Biochemist: How does an antibody grip a helical surface where exposed hydrophobic side chains lie among acids and bases? It has to cover the greasy part without burying a charge unpaired. That is the problem on this RidA family protein.

The target sequence is: MTHALINPDGLHDPVPFGYSHTAVVPAGTELVLIAGQYGSGPDGAVVSTDFTEQVKQAFFNVGVALAAHGLDLGHVVQLRTYVVNHDVSKLGPIAEAVREGWGANPPTQTLIGVASLAAPDVLFEVEALAARP

The starting antibody Fv is: VH: EVQLVESGGGLVKPGGSLKLSCAASGFDFDKSDMSWVRQSPEKRLEWVATIGADGSETYYPDSVKGRFTISRDNAKNTLYLQMSSLRSDDTAIYYCTRNVHYGWILGYWGQGTILTVSS VL: DIVVTQSPKFMSTSAGDRVSITCKARQDISTYLNWYQQKPGQSPKLLIYRASYRATGVPDRFTGSGSGTDFTLTISSVQSEDVADYFCQQSKNNQITFGAGTKLELK

Structure prediction before any mutation:
């Protein structure tokens, strides 16, 4: 069974901002929960002090986690993004990373500004929920 | 198992047109970005097109832009490459590829179909 | 377009030898560099992605390293089934370019 993204006419167009308003997951669908991914390399250290590079690596790590379950980015129904000391300058890099991964059909997303994450050099984290059809 | 089977190659005269097809199976076709890559007789690899999973976004290098059109039919699990204004330097094996992971990583390749452009 | 340059173009080696193939980008491509193997008569096959991640089923004698502009594919102990052409490929900025290839042969 395949999830469906629906953006109701009564809400603003969310796609230019990098998300969809709703996703429908049919009953009986197997869910794959992906723990928050940060901009880590294979050794667990962040790959860069640059926010944009941490964002790109975090989304790449979501792809690696999906591949362990035979899934692609298109199976993701929900993202949650966590941004240390969020300001509007952080929106562009996140929206571009989502566009690279999902084009015109982004999953649902909530962006949350936080004071800090698990380690002081971690600037960005993303968790994902995927559905196996 | 992932299977990508190209067809539609052949002999075409310069200035001609041809449409390639790629039948896909063993994965969720409508969730994957897809690409075409060609290999010249000198074994040089060249990317020729990428299409997003839903077909809404397409990308081309300058060498084929305006002459080649990538498309997909997700109901038929089929990728297409429409080629026009063909030149002798378009002679190659054309591979259908499935992009994997985040980014444009060409994870699975078909066996290819041969296009020869000759007078 | 971001040009990548492979060296050497040809390599003749003995089974069990350690070999390295380099790929140099004209500009910083971070880790957006992949490696492919093409055995005689076959289509290309993904070996290494994002500079250092092994694709499924690739033996651990294949390792990728590097970032920025300089990248290396290393085969720690060459086997007879490793006779192939090897290609690097970059994918930064929604563009794909390939190196010219390295042909690996056994003596």
């Amino acid at each position: 069974m395949t999830h469906a993204l629906i953006n109701p006419d009564g809400l603003h167009d969310p796609v230019p901002f990098g998300y969809s308003h709703t996703a429908v997951v049919p009953a009986g669908t197997e869910l794959v929960l992906i723990a928050g991914q940060y901009g880590s390399g294979p050794d667990g250290a962040v790959v860069s002090t640059d926010f944009t590079e941490q964002v790109k690596q975090a989304f790449f790590n979501v792809g690696v986690a999906l591949a362990a379950h035979g899934l692609d980015l298109g199976h993701v129904v929900q993202l949650r993004t966590y941004v240390v000391n969020h300001d509007v300058s952080k929106l562009g890099p996140i929206a571009e990373a989502v566009r690279e991964g999902w084009g015109a059909n982004p999953p649902t997303q909530t962006l949350i500004g936080v004071a800090s994450l698990a380690a002081p050099d971690v600037l960005f984290e993303v968790e994902a929920l995927a559905a196996r059809p | 198992e992932v299977q990508l089977v190209e067809s539609g190659g052949g002999l075409v005269k310069p200035g001609g047109s041809l449409k390639l097809s790629c039948a896909a199976s063993g994965f969720d076709f409508d969730k994957s970005d897809m690409s075409w890559v060609r290999q010249s007789p000198e074994k040089r690899l060249e990317w020729v097109a990428t299409i997003g999973a839903d077909g809404s976004e397409t990308y081309y290098p300058d060498s084929v832009k305006g002459r080649f059109t990538i498309s997909r039919d997700n109901a038929k699990n089929t990728l297409y490459l429409q080629m026009s204004s063909l030149r002798s330097d378009d002679t190659a094996i054309y591979y259908c590829t499935r992009n994997v992971h985040y980014g444009w990583i060409l994870g699975y390749w078909g066996q290819g179909t041969i296009l020869t452009v000759s007078s | 377009d971001i040009v990548v340059t492979q060296s050497p173009k040809f390599m003749s080696t003995s089974a069990g030898d350690r070999v390295s193939i380099t790929c140099k980008a004209r500009q910083d491509i971070s880790t957006y560099l992949n490696w492919y193997q093409q055995k005689p008569g076959q289509s290309p096959k993904l070996l290494i992605y994002r500079a250092s991640y092994r694709a499924t089923g690739v033996p651990d004698r294949f390792t990728g390293s590097g970032s920025g502009t300089d990248f290396t594919l290393t085969i720690s102990s060459v086997q007879s089934e490793d006779v192939a052409d090897y290609f690097c490929q970059q994918s930064k900025n929604n563009q794909i370019t390939f190196g010219a290839g390295t042909k690996l042969e056994l003596k």

Structural biologist: The structures here are models, so every effect on binding is a prediction rather than a measurement. Numbering runs sequentially along each chain, not by an antibody scheme. Each candidate is built on the best design so far, the incumbent, and compared with it.

Biochemist: Take light-chain Y32→H, in CDR-L1. The tyrosine only grazes target E53 and K56.

Structural biologist: That candidate ranks far lower, and it cannot be placed reliably on the target. Such faint contacts don't explain the drop, though the larger ring may support neighbouring loops.

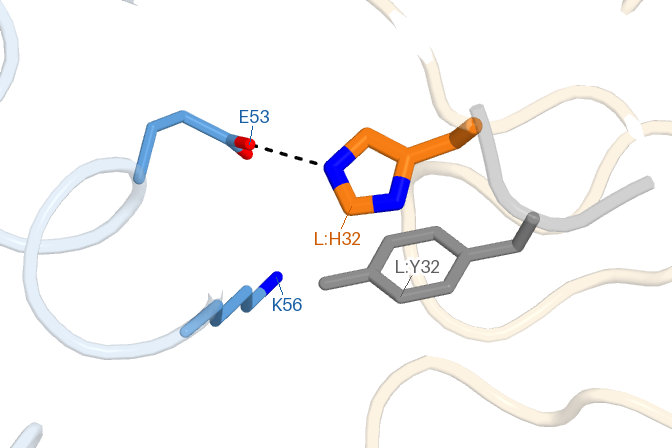
Light-chain Y32→H beside target E53 and K56, with the old side chain gray, the new one orange and target residues blue. Dashes in these pictures mark polar contacts in a single prediction; the description keeps to bonds found in a majority of the models.

Biochemist: What about heavy-chain Y59→N with R98→A? Y59 has no lasting target contact, while R98, in CDR-H3, forms a salt bridge with target D72.

Structural biologist: The pair is predicted to bind far worse, with no trustworthy pose. Alanine cannot balance the charge of D72, a plausible cause, but the Y59 edit may contribute.

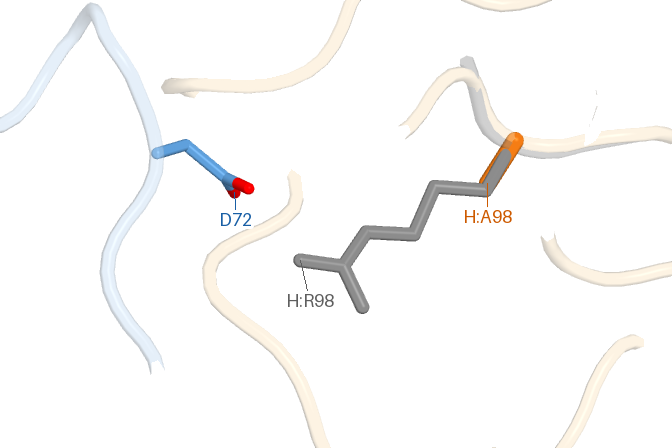
Heavy-chain R98→A near target D72, with the variant laid onto the earlier design's pose.

Biochemist: And heavy-chain D28→N with Y59→G? D28, in CDR-H1, lies against target H75 and hydrogen-bonds to it.

Structural biologist: This ranks far lower too, and its placement is uncertain. H75 may prefer a charged partner, or glycine may loosen CDR-H2. Both this candidate and the previous one remove Y59, so that loss could underlie both results.

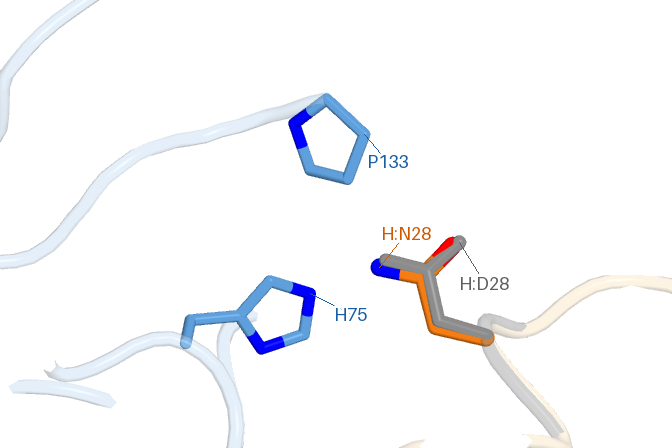
Heavy-chain D28→N near target H75 and P133, with the variant laid onto the earlier design's pose.

Biochemist: Consider heavy-chain S56→I with light-chain Y53→F. The serine brushes target A104. The tyrosine, in CDR-L2, rests on target P42 and F60 and hydrogen-bonds to Q57.

Structural biologist: Predicted binding is much worse, and no convincing pose emerges. Phenylalanine keeps the ring but lacks the hydroxyl, while isoleucine puts branched bulk beside a target loop. Either could be responsible.

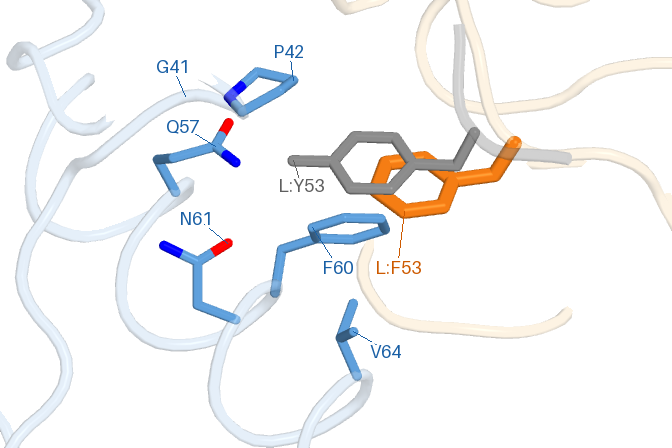
Light-chain Y53→F among target P42, Q57, F60 and N61.

Biochemist: How about heavy-chain E57→D with H101→Y? E57, in CDR-H2, pairs with target R99. H101, in CDR-H3, only skims target F60, G63, V64, A67 and L73.

Structural biologist: This candidate ranks higher and becomes the incumbent. D57 keeps the salt bridge, and Y101 settles onto F60, G63, V64 and A67. Heavy-chain D54 also gains hydrogen bonds to the backbone of target A104 and N105, as does heavy-chain S56 to that of A104. Tyrosine probably covers the hydrophobic helix face more fully, and the shorter acid may draw CDR-H2 closer, but their shares can't be separated.

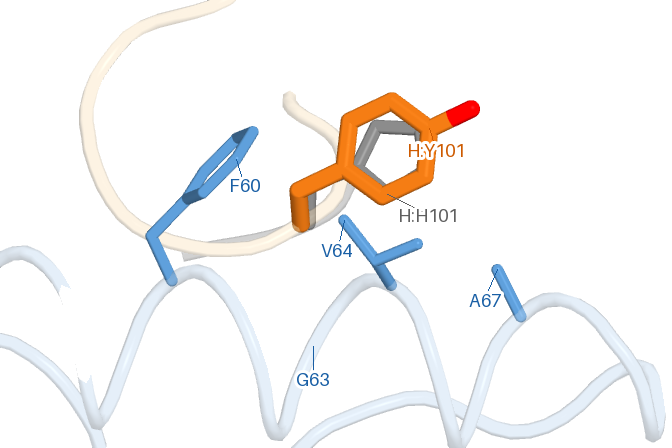
Heavy-chain H101→Y against target F60, G63, V64 and A67.

Biochemist: Suppose heavy-chain D57→E comes with light-chain Y53→K. D57 holds target R99, and Y53 lies on target P42 and F60.

Structural biologist: The design ranks far lower, without a dependable pose. Glutamate makes that salt bridge in the starting design, so I suspect the lysine, which replaces a flat ring with a flexible, charged chain beside hydrophobic residues. That remains an inference.

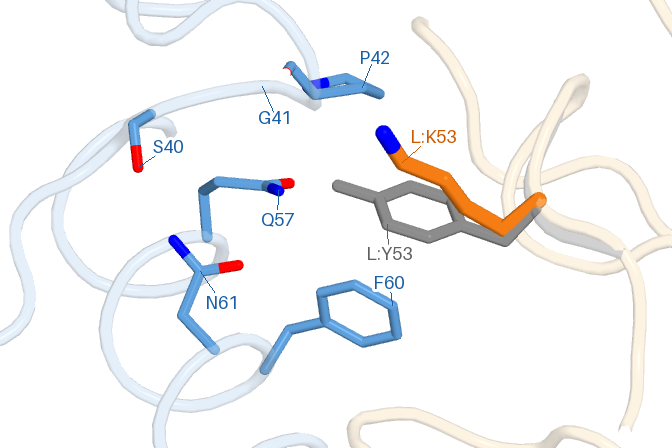
Light-chain Y53→K near target P42, Q57 and F60, with the variant laid onto the earlier design's pose.

Biochemist: What of heavy-chain D28→Y with K31→M? D28 has its hydrogen bond to target H75, and K31 leans on target G74 and H75.

Structural biologist: They are predicted to bind far worse, and the complex is left ill-defined. Both CDR-H1 charges give way to largely hydrophobic side chains, which may suit this polar edge poorly. Neither edit can be singled out.

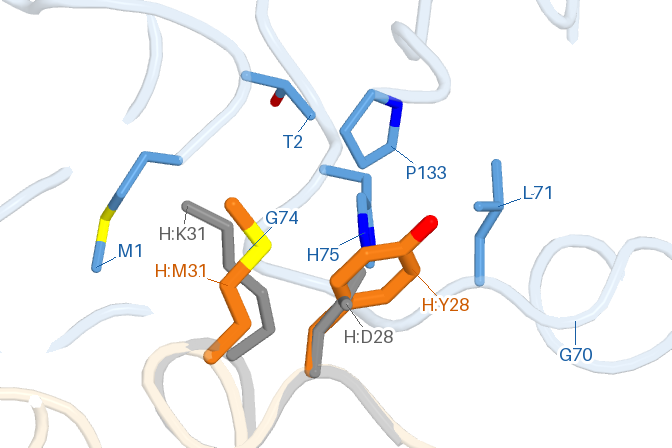
Heavy-chain K31→M and D28→Y near target M1, G74, H75 and P133.

Biochemist: And heavy-chain K31→A alone, changing that same lysine on target G74 and H75?

Structural biologist: It ranks lower, so the incumbent keeps K31. Alanine still touches G74 but misses H75, although heavy-chain D30 gains a hydrogen bond to the backbone of target M1. The lost cover on H75 may be the cost.

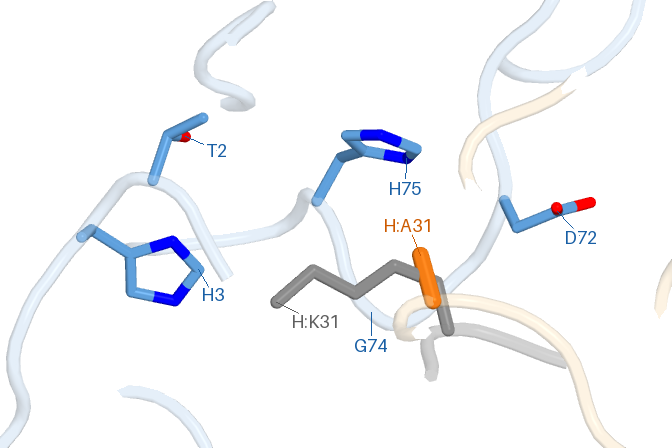
Heavy-chain K31→A near target D72, G74 and H75.

Biochemist: What if heavy-chain K31→A is paired with W104→F? The lysine lies as before, and the CDR-H3 tryptophan makes no consistent target contact.

Structural biologist: Together they are predicted to bind better, and both enter the incumbent. A31 now reaches target G74 and H75, while F104 just brushes target E100. Since the alanine alone ranks lower, W104→F makes the difference in this background. Perhaps the smaller ring lets the loops seat differently, but its own contact explains little.

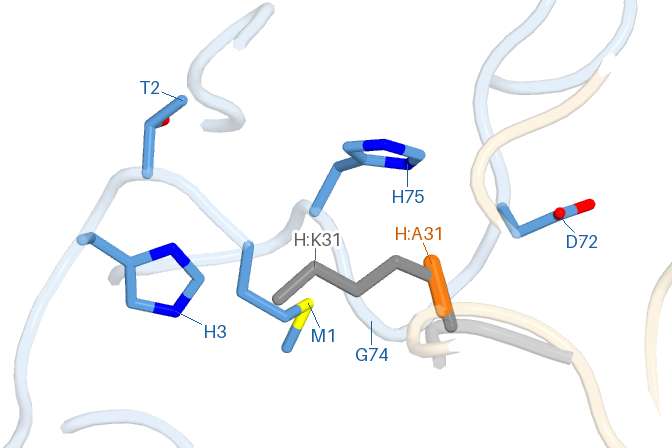
Heavy-chain K31→A near target M1, D72, G74 and H75.

Biochemist: Take heavy-chain D30→M with light-chain Y53→L. D30 touches target M1 and hydrogen-bonds to its backbone. Y53 sits on target P42 and F60, with a hydrogen bond to Q57.

Structural biologist: That ranks far lower, and no binding mode is credible. Neither replacement can supply the old side chain's hydrogen bond, and leucine also lacks the flat ring. All three Y53 replacements accompany large drops, but each has a partner edit, so the case for tyrosine is circumstantial.

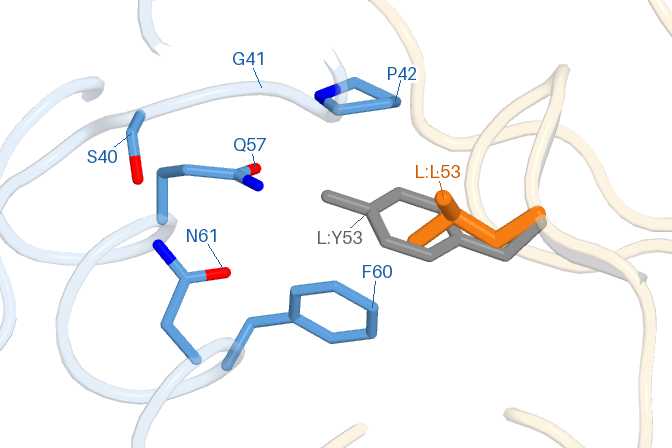
Light-chain Y53→L near target P42, Q57 and F60, with the variant laid onto the earlier design's pose.

Biochemist: What does light-chain T31→N do? That CDR-L1 threonine has no regular contact with the target.

Structural biologist: It is predicted to bind better and is carried forward. N31 hydrogen-bonds to target Q57. The amide extends farther than threonine's hydroxyl, which probably brings the glutamine within reach.

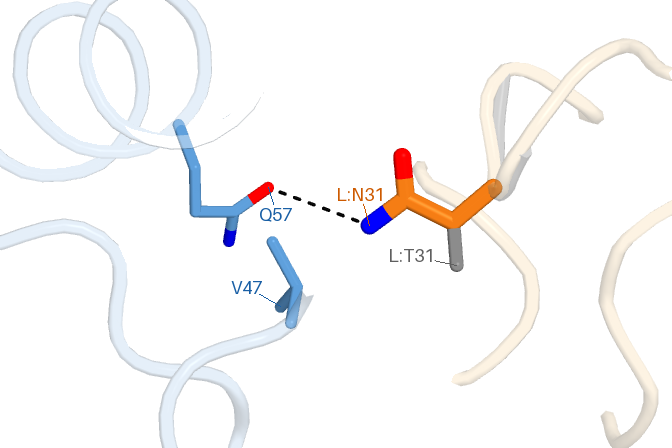
Light-chain T31→N near target V47 and Q57.

Biochemist: How about heavy-chain Y102→W with light-chain S30→I? Y102 nestles among target K56, F59, F60, L73, A97, E100 and G101, and hydrogen-bonds to the A97 backbone. S30 grazes target E53.

Structural biologist: The candidate ranks far lower, and the antibody shifts on the target. The tryptophan gains target W102 but loses K56, F60 and the backbone bond. I30 meets target V47 and E53, and light-chain Y53 reaches target V64. Meanwhile heavy-chain D28 lets go of H75, and heavy-chain D30 loses its bond to M1. The larger ring may not fit between the helices without displacing the antibody, though the isoleucine could also push it.

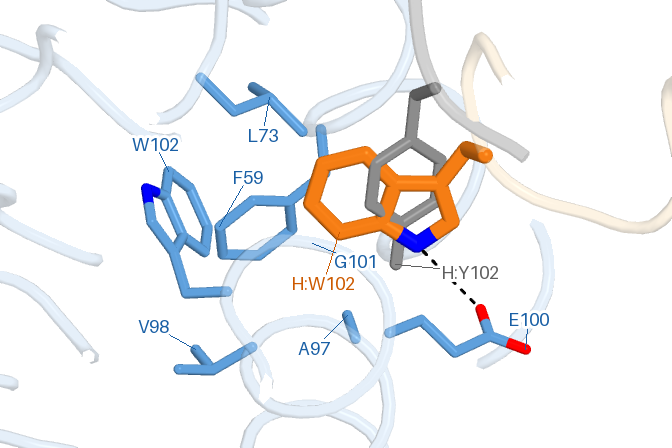
Heavy-chain Y102→W among target F59, L73, A97, E100, G101 and W102.

Biochemist: And heavy-chain Y101→L? The tyrosine covers target F60, G63, V64 and A67.

Structural biologist: Leucine is predicted to bind far worse. It keeps F60, G63 and V64 but falls short of A67. The hydrogen bonds from heavy-chain D30 to target M1 and from light-chain Y53 to target Q57 also disappear. Hydrophobicity alone seems insufficient: this face appears to favor a long, flat side chain, longer than leucine or the original histidine.

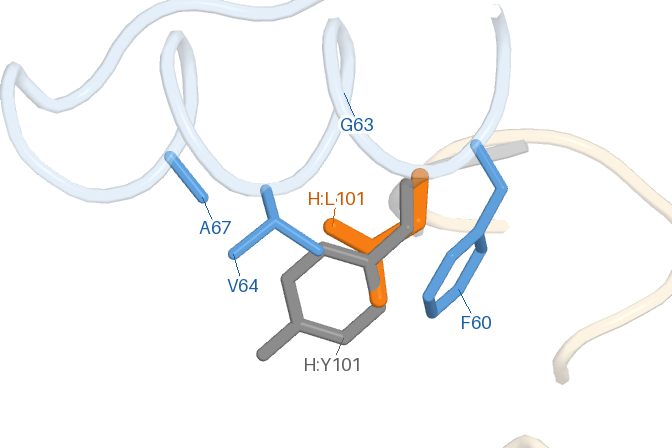
Heavy-chain Y101→L against target F60, G63, V64 and A67.

Biochemist: What about light-chain S91→D? This CDR-L3 serine makes no persistent target contact.

Structural biologist: It ranks higher and joins the incumbent. The aspartate has no steady contact either, while heavy-chain Y102 loses its packing on target A97 and light-chain R50 its hydrogen bond to target Q57. The contacts don't account for the gain, which may be indirect.

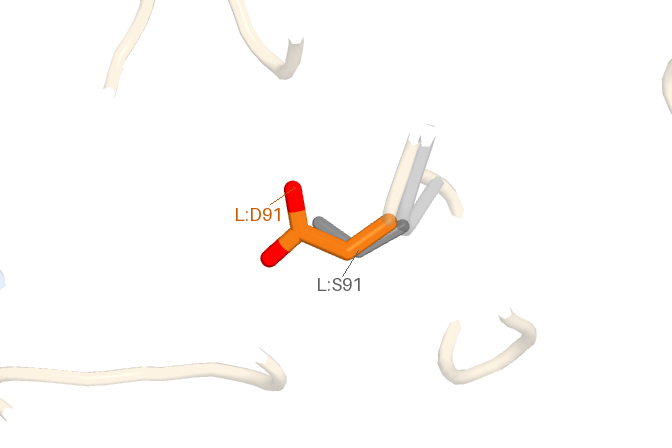
Light-chain S91→D, with no target residue close enough to be drawn.

Biochemist: Which design comes out best overall?

Structural biologist: That one, with heavy-chain K31→A, E57→D, H101→Y and W104→F, plus light-chain T31→N and S91→D. It ranks far higher than the start, and its modelled interface is confidently placed.

Its sequence is: VH: EVQLVESGGGLVKPGGSLKLSCAASGFDFDASDMSWVRQSPEKRLEWVATIGADGSDTYYPDSVKGRFTISRDNAKNTLYLQMSSLRSDDTAIYYCTRNVYYGFILGYWGQGTILTVSS VL: DIVVTQSPKFMSTSAGDRVSITCKARQDISNYLNWYQQKPGQSPKLLIYRASYRATGVPDRFTGSGSGTDFTLTISSVQSEDVADYFCQQDKNNQITFGAGTKLELK

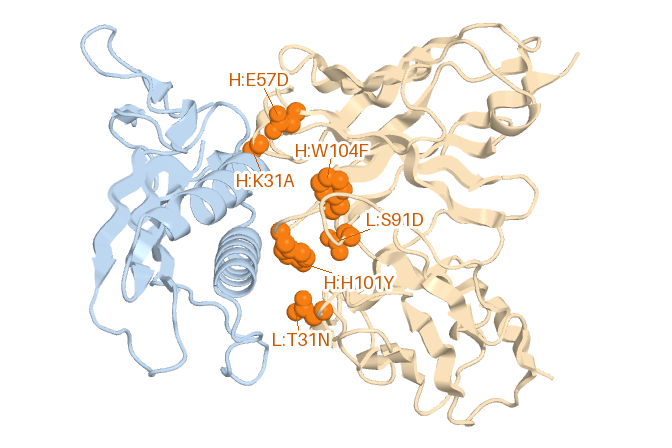
The whole final complex, with the target pale blue, the binder pale orange and side chains that differ from the start as orange spheres.

Biochemist: So what does this target want from a binder?

Structural biologist: The predictions favor an aromatic centre around target F60. Heavy-chain Y101 covers the helix from there to A67, and heavy-chain Y102 fits by target F59 and L73 while bonding to the A97 backbone. Heavy-chain I105 and light-chain Y49, R50 and Y53 close in on F60.

Around that, they favor matched polar partners. Heavy-chain R98 and S32 meet target D72, and heavy-chain D57 pairs with target R99. Heavy-chain D28 and D30 bond to target H75 and the M1 backbone, while heavy-chain D54 and S56 hold the target loop at A104 and N105. Light-chain N31 bonds to target Q57, light-chain Y32 and K92 to target E53, and light-chain N94 to target E100. Away from steady contact, heavy-chain F104 and light-chain D91 are favored, with heavy-chain A31 faring well only alongside F104.

The clearest things to avoid are leucine at heavy-chain 101 and histidine at light-chain 32. On the weaker evidence of paired edits, the predictions also discourage enlarging heavy-chain Y102, replacing light-chain Y53 or heavy-chain Y59, and stripping the charge from heavy-chain D28, D30 or R98.